# Side-chain swaps in a nanobody against an HD domain-containing protein

The target, an HD domain-containing protein from Flavobacteriaceae: MSNIVDKTKEYCLKIIRESNCKYLAFHNEEHTLDVLRNVRIIGEYEKISERDMEILKIAALFHDTGFSLDYSCHEESSVILANNFLKQNNYKSDKLQTVISLILATKMPQNPMCEIEKILCDSDLFHLASDNFIVKNKLLRTEWENQINLKFEDLDWLNLNIEFLQNHKYKSNFGCIKLEKDKLKNIVLLEKEIKSKYSN

The starting nanobody: QVQLQESGGGLVQAGGSLRLSCAASGRTSIIRIMAWFRQTPGKEREFVAAIILSSDSTLYADSVKGRLTISRGNAKNTVSLQMNVLKPDDTAVYYCAAKVHVEDPAYQYWGQGTQVTVSS

Predicted complex (target, then binder):
């Protein structure tokens, strides 16, 4: 018998696979599954309840599904998809409301109000601190340029990303303790790229 | 929260000029890129021009290069679109859009649009 998290995973991955989301360079199935894994990592470290972990996993699975409907307003579309599916599955109203709040908390600029919102936000941006940040960043640039028909100059892209990483702060205890140092290493990598290309 | 308000649309003869303005209000310090899009009935929105606020770098769609110019406006948190040598094909609703972070691939804020009509 499938629990609600398993049903949600099957449903959300089907949406992604049957839509143009599968052709997105960054916001594809891999990203959704990464965020799901990151919710588990951070949630276990923060010792959240099984109830909150369930809610977080559901929100992680849904948070980007709205790209299937509207690239420019994907969080609102994700809320619609989550609300409809969870009502059809008789999910308790208070838990459903929390899923909606979690999805909306991922909208930039992220300003989470409670512990579980902080966990999802850090899970969504976990890659800023990862060893493969440079690869993920190139995928995001590719997606951005393809979807909005805007070709960045390399220096503009580098400076925009350095500014974002410098201004971004992880919100959860895990993020502050475990991820900020690794994000700093990635900032240094971007700064070295600028120096190697543009210093005289 | 960011709000965008376009102004300056209207009716103009072919070959004429028009200047659109977009004012941003609310939490404007988070905006990184401002852009103009346009939409004709029955077609999808198309990119027109963008400006990166930190460097003033600009980008234009090929269809408008040399005729349209995006720049910072005189007022704080404004951008302008100077439109010269207008053609009937430029008739559309023009939308201002704002992008707050490169990690979010979409434009997060949109104005309500201003109509530009170019008569032959």
């Amino acid at each position: 018998m499938s629990n609600i998290v398993d049903k949600t995973k099957e449903y959300c991955l089907k949406i992604i696979r049957e839509s143009n989301c599968k052709y997105l360079a960054f916001h594809n199935e891999e990203h959704t599954l990464d965020v799901l894994r990151n919710v588990r990592i951070i949630g276990e470290y923060e010792k959240i309840s099984e109830r909150d972990m369930e809610i977080l996993k559901i929100a992680a699975l849904f948070h980007d599904t709205g790209f299937s409907l509207d690239y420019s307003c994907h969080e609102e579309s994700s809320v619609i998809l989550a609300n409809n599916f969870l009502k059809q599955n008789n999910y308790k109203s208070d838990k459903l409301q929390t899923v909606i709040s979690l999805i909306l908390a991922t909208k930039m600029p992220q300003n989470p109000m409670c512990e579980i919102e902080k966990i999802l936000c850090d899970s969504d941006l976990f890659h800023l601190a990862s060893d493969n940040f440079i690869v993920k960043n190139k995928l995001l640039r590719t997606e951005w340029e393809n979807q909005i028909n805007l070709k960045f100059e390399d220096l503009d892209w580098l400076n925009l990303n350095i500014e974002f990483l410098q201004n971004h702060k992880y919100k959860s205890n895990f993020g502050c303790i475990k991820l900020e140092k690794d994000k700093l290493k990635n900032i240094v990598l971007l700064e070295k790229e600028i120096k190697s290309k543009y210093s005289n | 929260q960011v709000q965008l308000q376009e102004s300056g649309g209207g009716l103009v003869q072919a070959g004429g000029s028009l200047r659109l303005s977009c004012a941003a209000s609310g939490r404007t310090s988070i905006i990184r890129i401002m852009a103009w899009f346009r939409q004709t009935p029955g077609k999808e929105r198309e990119f027109v021009a963008a400006i990166i606020l930190s460097s003033d770098s600009t980008l234009y769609a090929d269809s408008v290069k040399g005729r349209l110019t995006i720049s910072r406006g005189n007022a704080k948190n404004t951008v302008s679109l100077q439109m010269n040598v207008l053609k009937p094909d430029d008739t559309a609703v023009y939308y201002c859009a704002a992008k707050v972070h490169v990690e979010d691939p979409a434009y997060q804020y949109w104005g309500q649009g201003t109509q530009v009509t170019v008569s032959s």

The site includes a hydrophobic pocket (target L128, L140 and F164), a ridge (target W144, I148, L150 and F152) and a more polar rim (target Y71, S72 and E75). The binder's CDR3 loop reaches all three, while CDR2 lies against target D156 and L160.

All structures and binding outcomes here are computed, not measured. Numbering is sequential along each chain and follows no antibody scheme. Swaps are always in the binder, and each variant is compared with the parent, the best design so far.

## The pocket and the loops around it

True or false: L59D with E103L changes binding very little.

Prediction: True, so the parent stays. In CDR2, D59 keeps touching target L150 and hydrogen-bonds to the backbone of target K151. In CDR3, L103 still occupies the pocket but gives up target L125 and a hydrogen bond to target H127. Gains and losses may cancel.

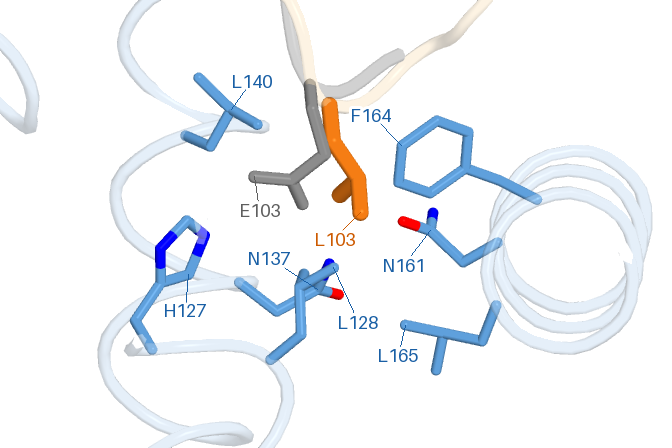
E103L near target H127, L128, L140 and F164, with the old side chain gray, the new one orange and target residues blue. Only one of the repeated predictions is pictured each time, with dashes for its possible hydrogen bonds; the description keeps to bonds found in a majority of the models.

Is the A50G, S55V variant a poorer binder than the parent?

Prediction: Yes, a poorer binder. In the parent's CDR2, A50 grazes target L150 and S55 hydrogen-bonds to target D156. Valine lacks that hydroxyl and glycine may loosen the backbone, but the variant has no reliable pose to check.

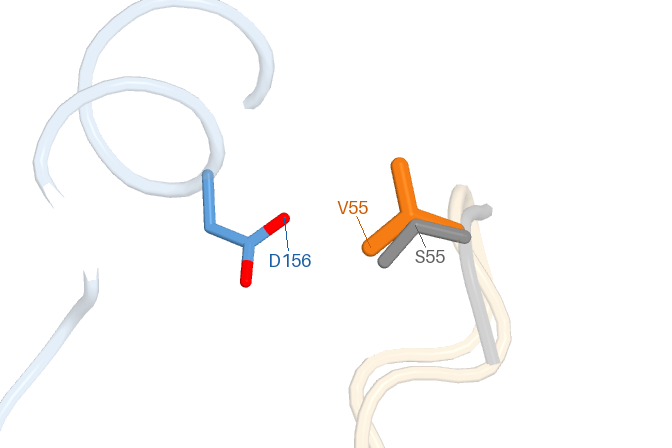
S55V beside target D156, with the variant laid onto the parent's pose.

How does I33F with Y109N fare against the parent?

Prediction: It fares worse. I33 in CDR1 rests on target W144 and F152, while Y109 in CDR3 only brushes target M108 and P109. Phenylalanine may crowd the ridge, though its placement is uncertain.

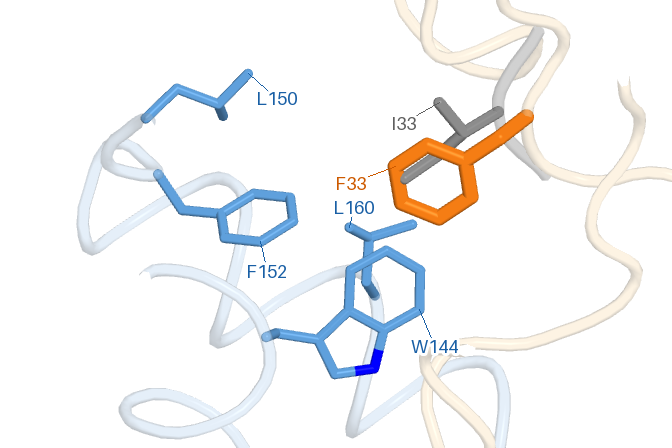
I33F near target W144, L150 and F152.

What is the expected outcome of E103D?

Prediction: Probably diminished binding. E103 lies along the pocket and reaches target H127. No dependable pose emerges, but the shorter aspartate plausibly brings a charge among hydrophobic residues with less packing to compensate.

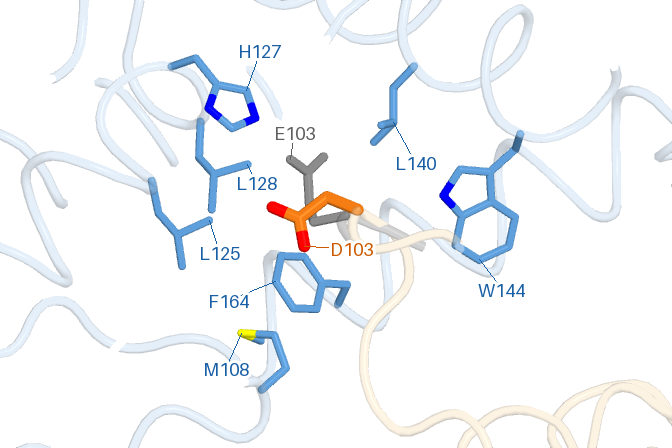
E103D near target H127, L128 and F164.

Would S55D with Y107F make binding worse or better?

Prediction: Worse. Aspartate replaces the serine bonded to target D156, which could cause repulsion, and CDR3's Y107, lying against target I148, loses its hydroxyl. With the pose unresolved, neither swap can be singled out.

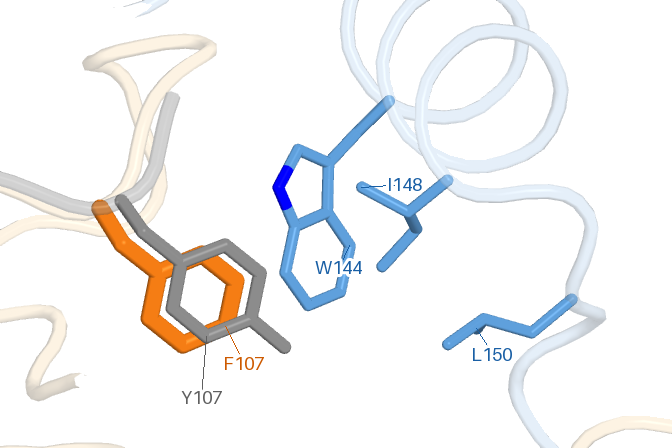
Y107F near target W144, I148 and L150.

Should I expect S54P with V100L to boost binding?

Prediction: No, expect a decline. Neither S54 in CDR2 nor V100 in CDR3 touches the target steadily, and the variant cannot be placed with confidence, so contacts do not explain this.

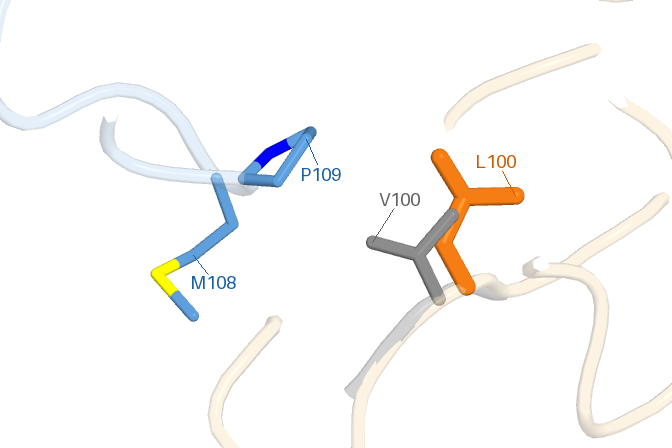
V100L near target M108 and P109.

## CDR3 between pocket and ridge

True or false: V102R changes binding very little.

Prediction: False; binding deteriorates. V102 nestles against target W157, L160 and N161. A long, charged arginine probably suits this largely nonpolar spot poorly, although its pose is uncertain.

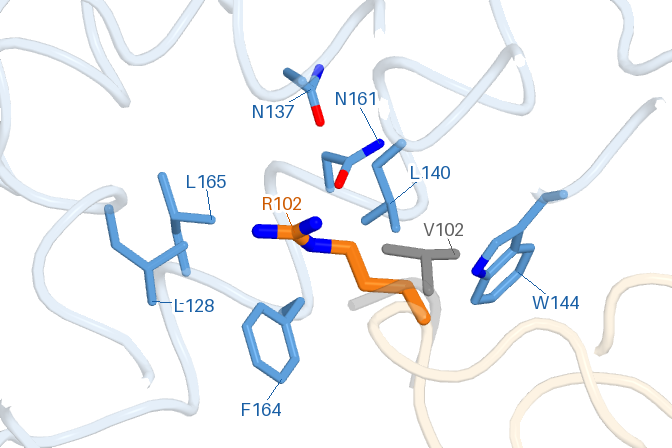
V102R near target L140, W144, N161 and F164.

Is the E103M, Y107F variant a poorer binder than the parent?

Prediction: No, it is far better and becomes the parent. M103 gives up the bond to target H127 but fills the pocket without a charge and reaches target N161. F107 shifts from target I148 to W144, and binder framework residue F37 takes over the I148 contact. Flexible, nonpolar methionine seems well matched to the pocket, but either swap could contribute.

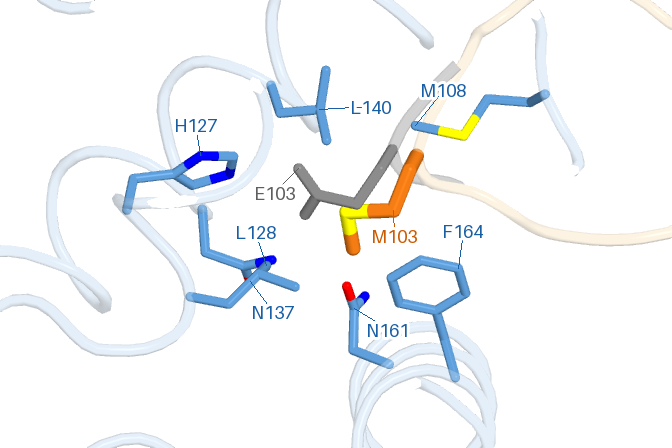
E103M among target L128, L140, N161 and F164.

How does K99S fare against this parent?

Prediction: It fares far better and is carried forward. K99 presses on target W144, whereas S99 scarcely meets it. Binder F107 gains target L150, while binder A106 loses target S72. Removing a long, charged side chain may let CDR3 settle against the ridge.

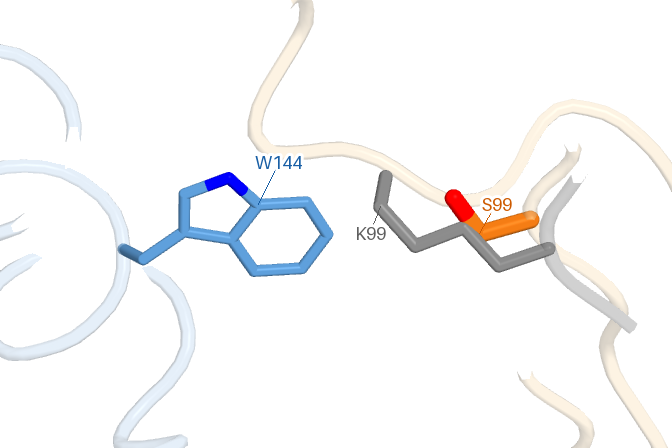
K99S beside target W144.

What is the expected outcome of V102L with Y109L?

Prediction: Probably diminished binding. L102 keeps its backbone hydrogen bond to target W144, but its packing moves from target W157 to W144. Position 109 loses a faint touch on target P109, and binder L59 and F107 both leave target L150. The larger residue at 102 may nudge the binder off the ridge.

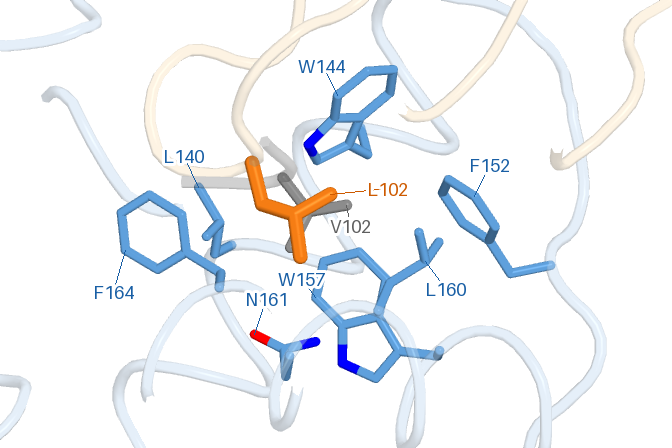
V102L among target W144, W157, L160 and N161.

Would I52N with M103L make binding worse or better?

Prediction: Far worse, with no trustworthy pose. I52 in CDR2 covers target F152, D156 and L160, a mostly hydrophobic patch ill suited to asparagine. Branched leucine may also fit the pocket less well than methionine, so the two costs cannot be separated.

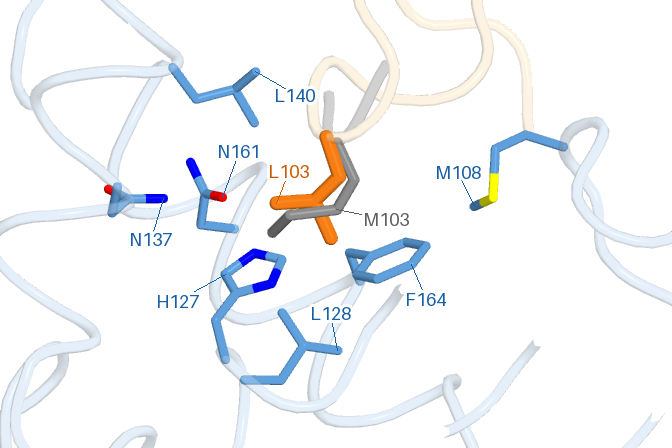
M103L near target L128, L140 and F164.

Should I expect H101Y with V102Y to boost binding?

Prediction: No, expect a decline. Y101 leaves target M108 for valine's former place against target W157, L160 and N161. Y102 enters the pocket and hydrogen-bonds to target H127, while binder M103 loses target L128 and L140. The rings make new contacts, apparently by displacing residues that fit better.

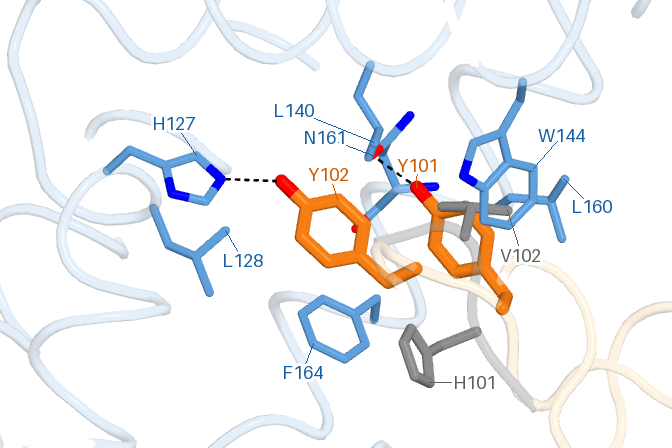
H101Y and V102Y near target H127, W144, N161 and F164.

## The rim, ridge and outer loops

True or false: S29D with D56G changes binding very little.

Prediction: True, and the parent stays. These CDR1 and CDR2 positions make no lasting target contact before or after, which probably explains their tolerance.

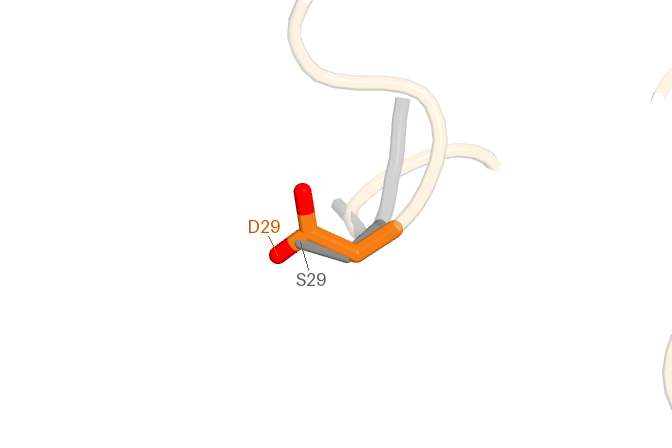
S29D, with no target residue close enough to draw.

Is the S55I, P105S variant a poorer binder than the parent?

Prediction: Yes, a poorer binder. P105 in CDR3 fits among target H27, Y71, L140, E143 and W144, whereas serine touches only target F67 and Y71. I55 meets target D156 without the hydrogen bond. Binder V102 and F107 also lose their holds on target W144, suggesting that proline's rigid ring helps organize the loop.

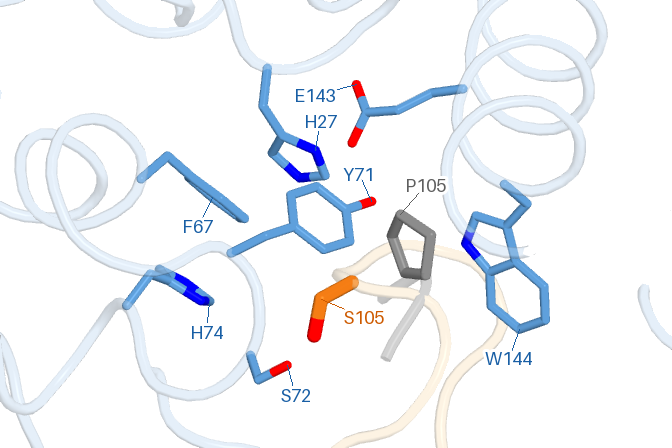
P105S near target H27, F67, Y71 and W144.

How does S55E with D104S fare?

Prediction: About equally, so neither swap is kept. E55 trades the bond to target D156 for contact with target N159. S104 removes a negative charge near target E75, but binder L59 and F107 lose target L150, perhaps offsetting that relief.

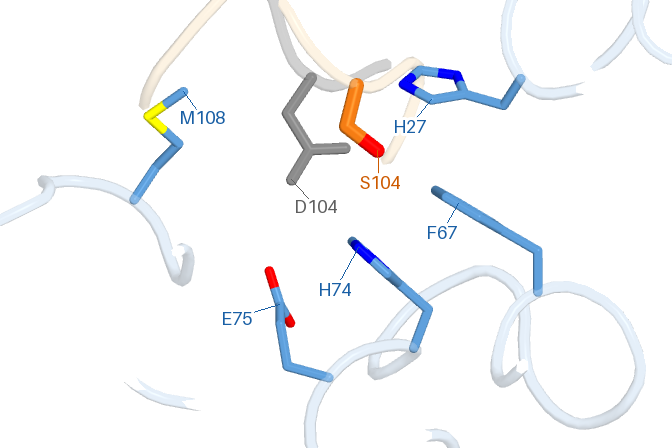
D104S near target H27, F67 and E75.

What is the expected outcome of H101S with A106N?

Prediction: Probably improved binding, and this variant becomes the parent. A106 only skims target W144, whereas N106 hydrogen-bonds to the backbone of target Y71 and S72. S101 retains histidine's contacts with target M108 and F164, and binder V100 gains target M108. The amide's bonds are a plausible cause, though neither swap is tested alone.

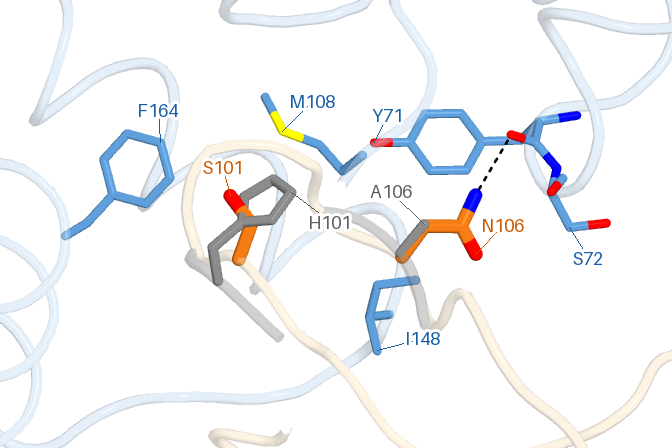
A106N and H101S near target Y71, S72, M108 and F164.

Would L59M with S99R make binding worse or better?

Prediction: Far worse. M59 keeps leucine's contacts with target L150 and F152. R99 leans on target W144, and backbone hydrogen bonds disappear between binder V102 and target W144 and between binder P105 and target Y71. As with lysine, a long cation at 99 is the likelier problem.

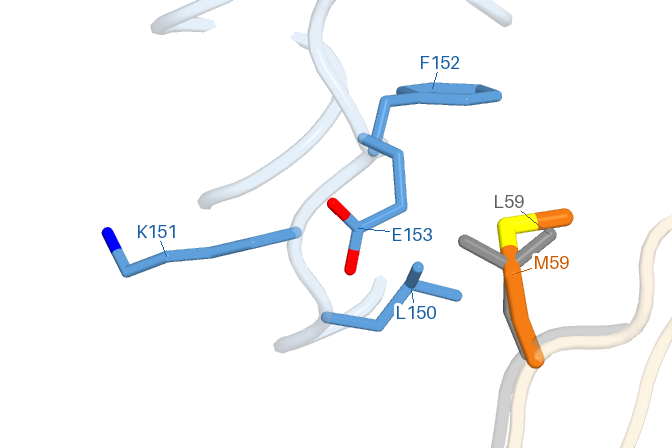
L59M near target L150, K151 and F152.

Should I expect S29D with N106S to boost binding?

Prediction: No, expect no real change; the parent stays. Position 29 still has no stable contact. S106 loses the bonds to target Y71 and S72 and only grazes target W144 and I148. Those bonds thus look dispensable, and H101S may account for more of the earlier gain than its contacts suggest.

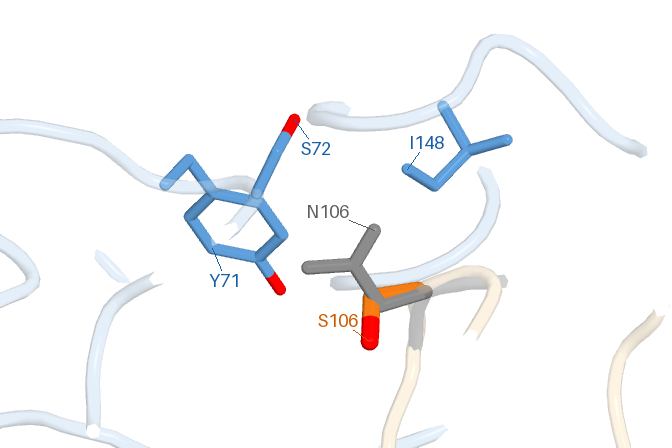
N106S near target Y71, S72 and I148.

## The whole interface

The best design carries K99S, H101S, E103M, A106N and Y107F, all in CDR3, and is predicted to bind far better than the start, with a confidently modelled interface.

Its sequence: QVQLQESGGGLVQAGGSLRLSCAASGRTSIIRIMAWFRQTPGKEREFVAAIILSSDSTLYADSVKGRLTISRGNAKNTVSLQMNVLKPDDTAVYYCAASVSVMDPNFQYWGQGTQVTVSS

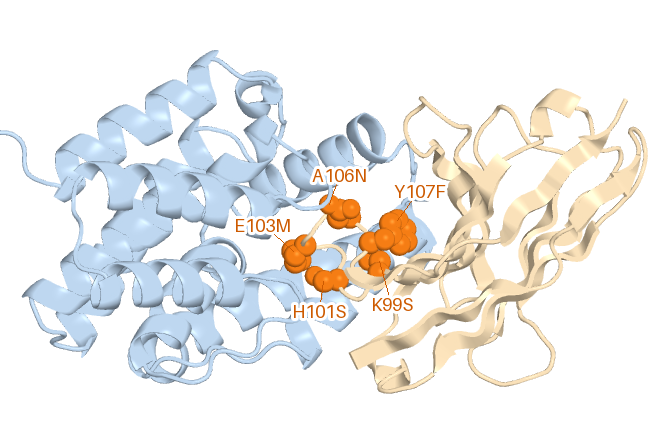
The final complex, with the target pale blue, the binder pale orange and side chains that differ from the start as orange spheres.

The predictions favor a closely fitted, nonpolar CDR3 core: methionine at 103 in the pocket, compact valine at 102 against target W157 and L160, proline at 105 beside target W144, and phenylalanine at 107 on the ridge. Binder I33, F37, F47, I52 and L59 extend that hydrophobic cover, while binder R32 forms a salt bridge with target E163 and binder S57 hydrogen-bonds to target D156.

Small serine at 99 gives the clearest gain from a single swap. Serine at 101 is favored alongside either asparagine or serine at 106, and positions 29 and 56 appear tolerant. The predictions disfavor long cations at 99 or 102 and aspartate at 103. On the weaker evidence of paired swaps, they also argue against extra bulk at 33, 101 or 102 and polar replacements for I52 or P105.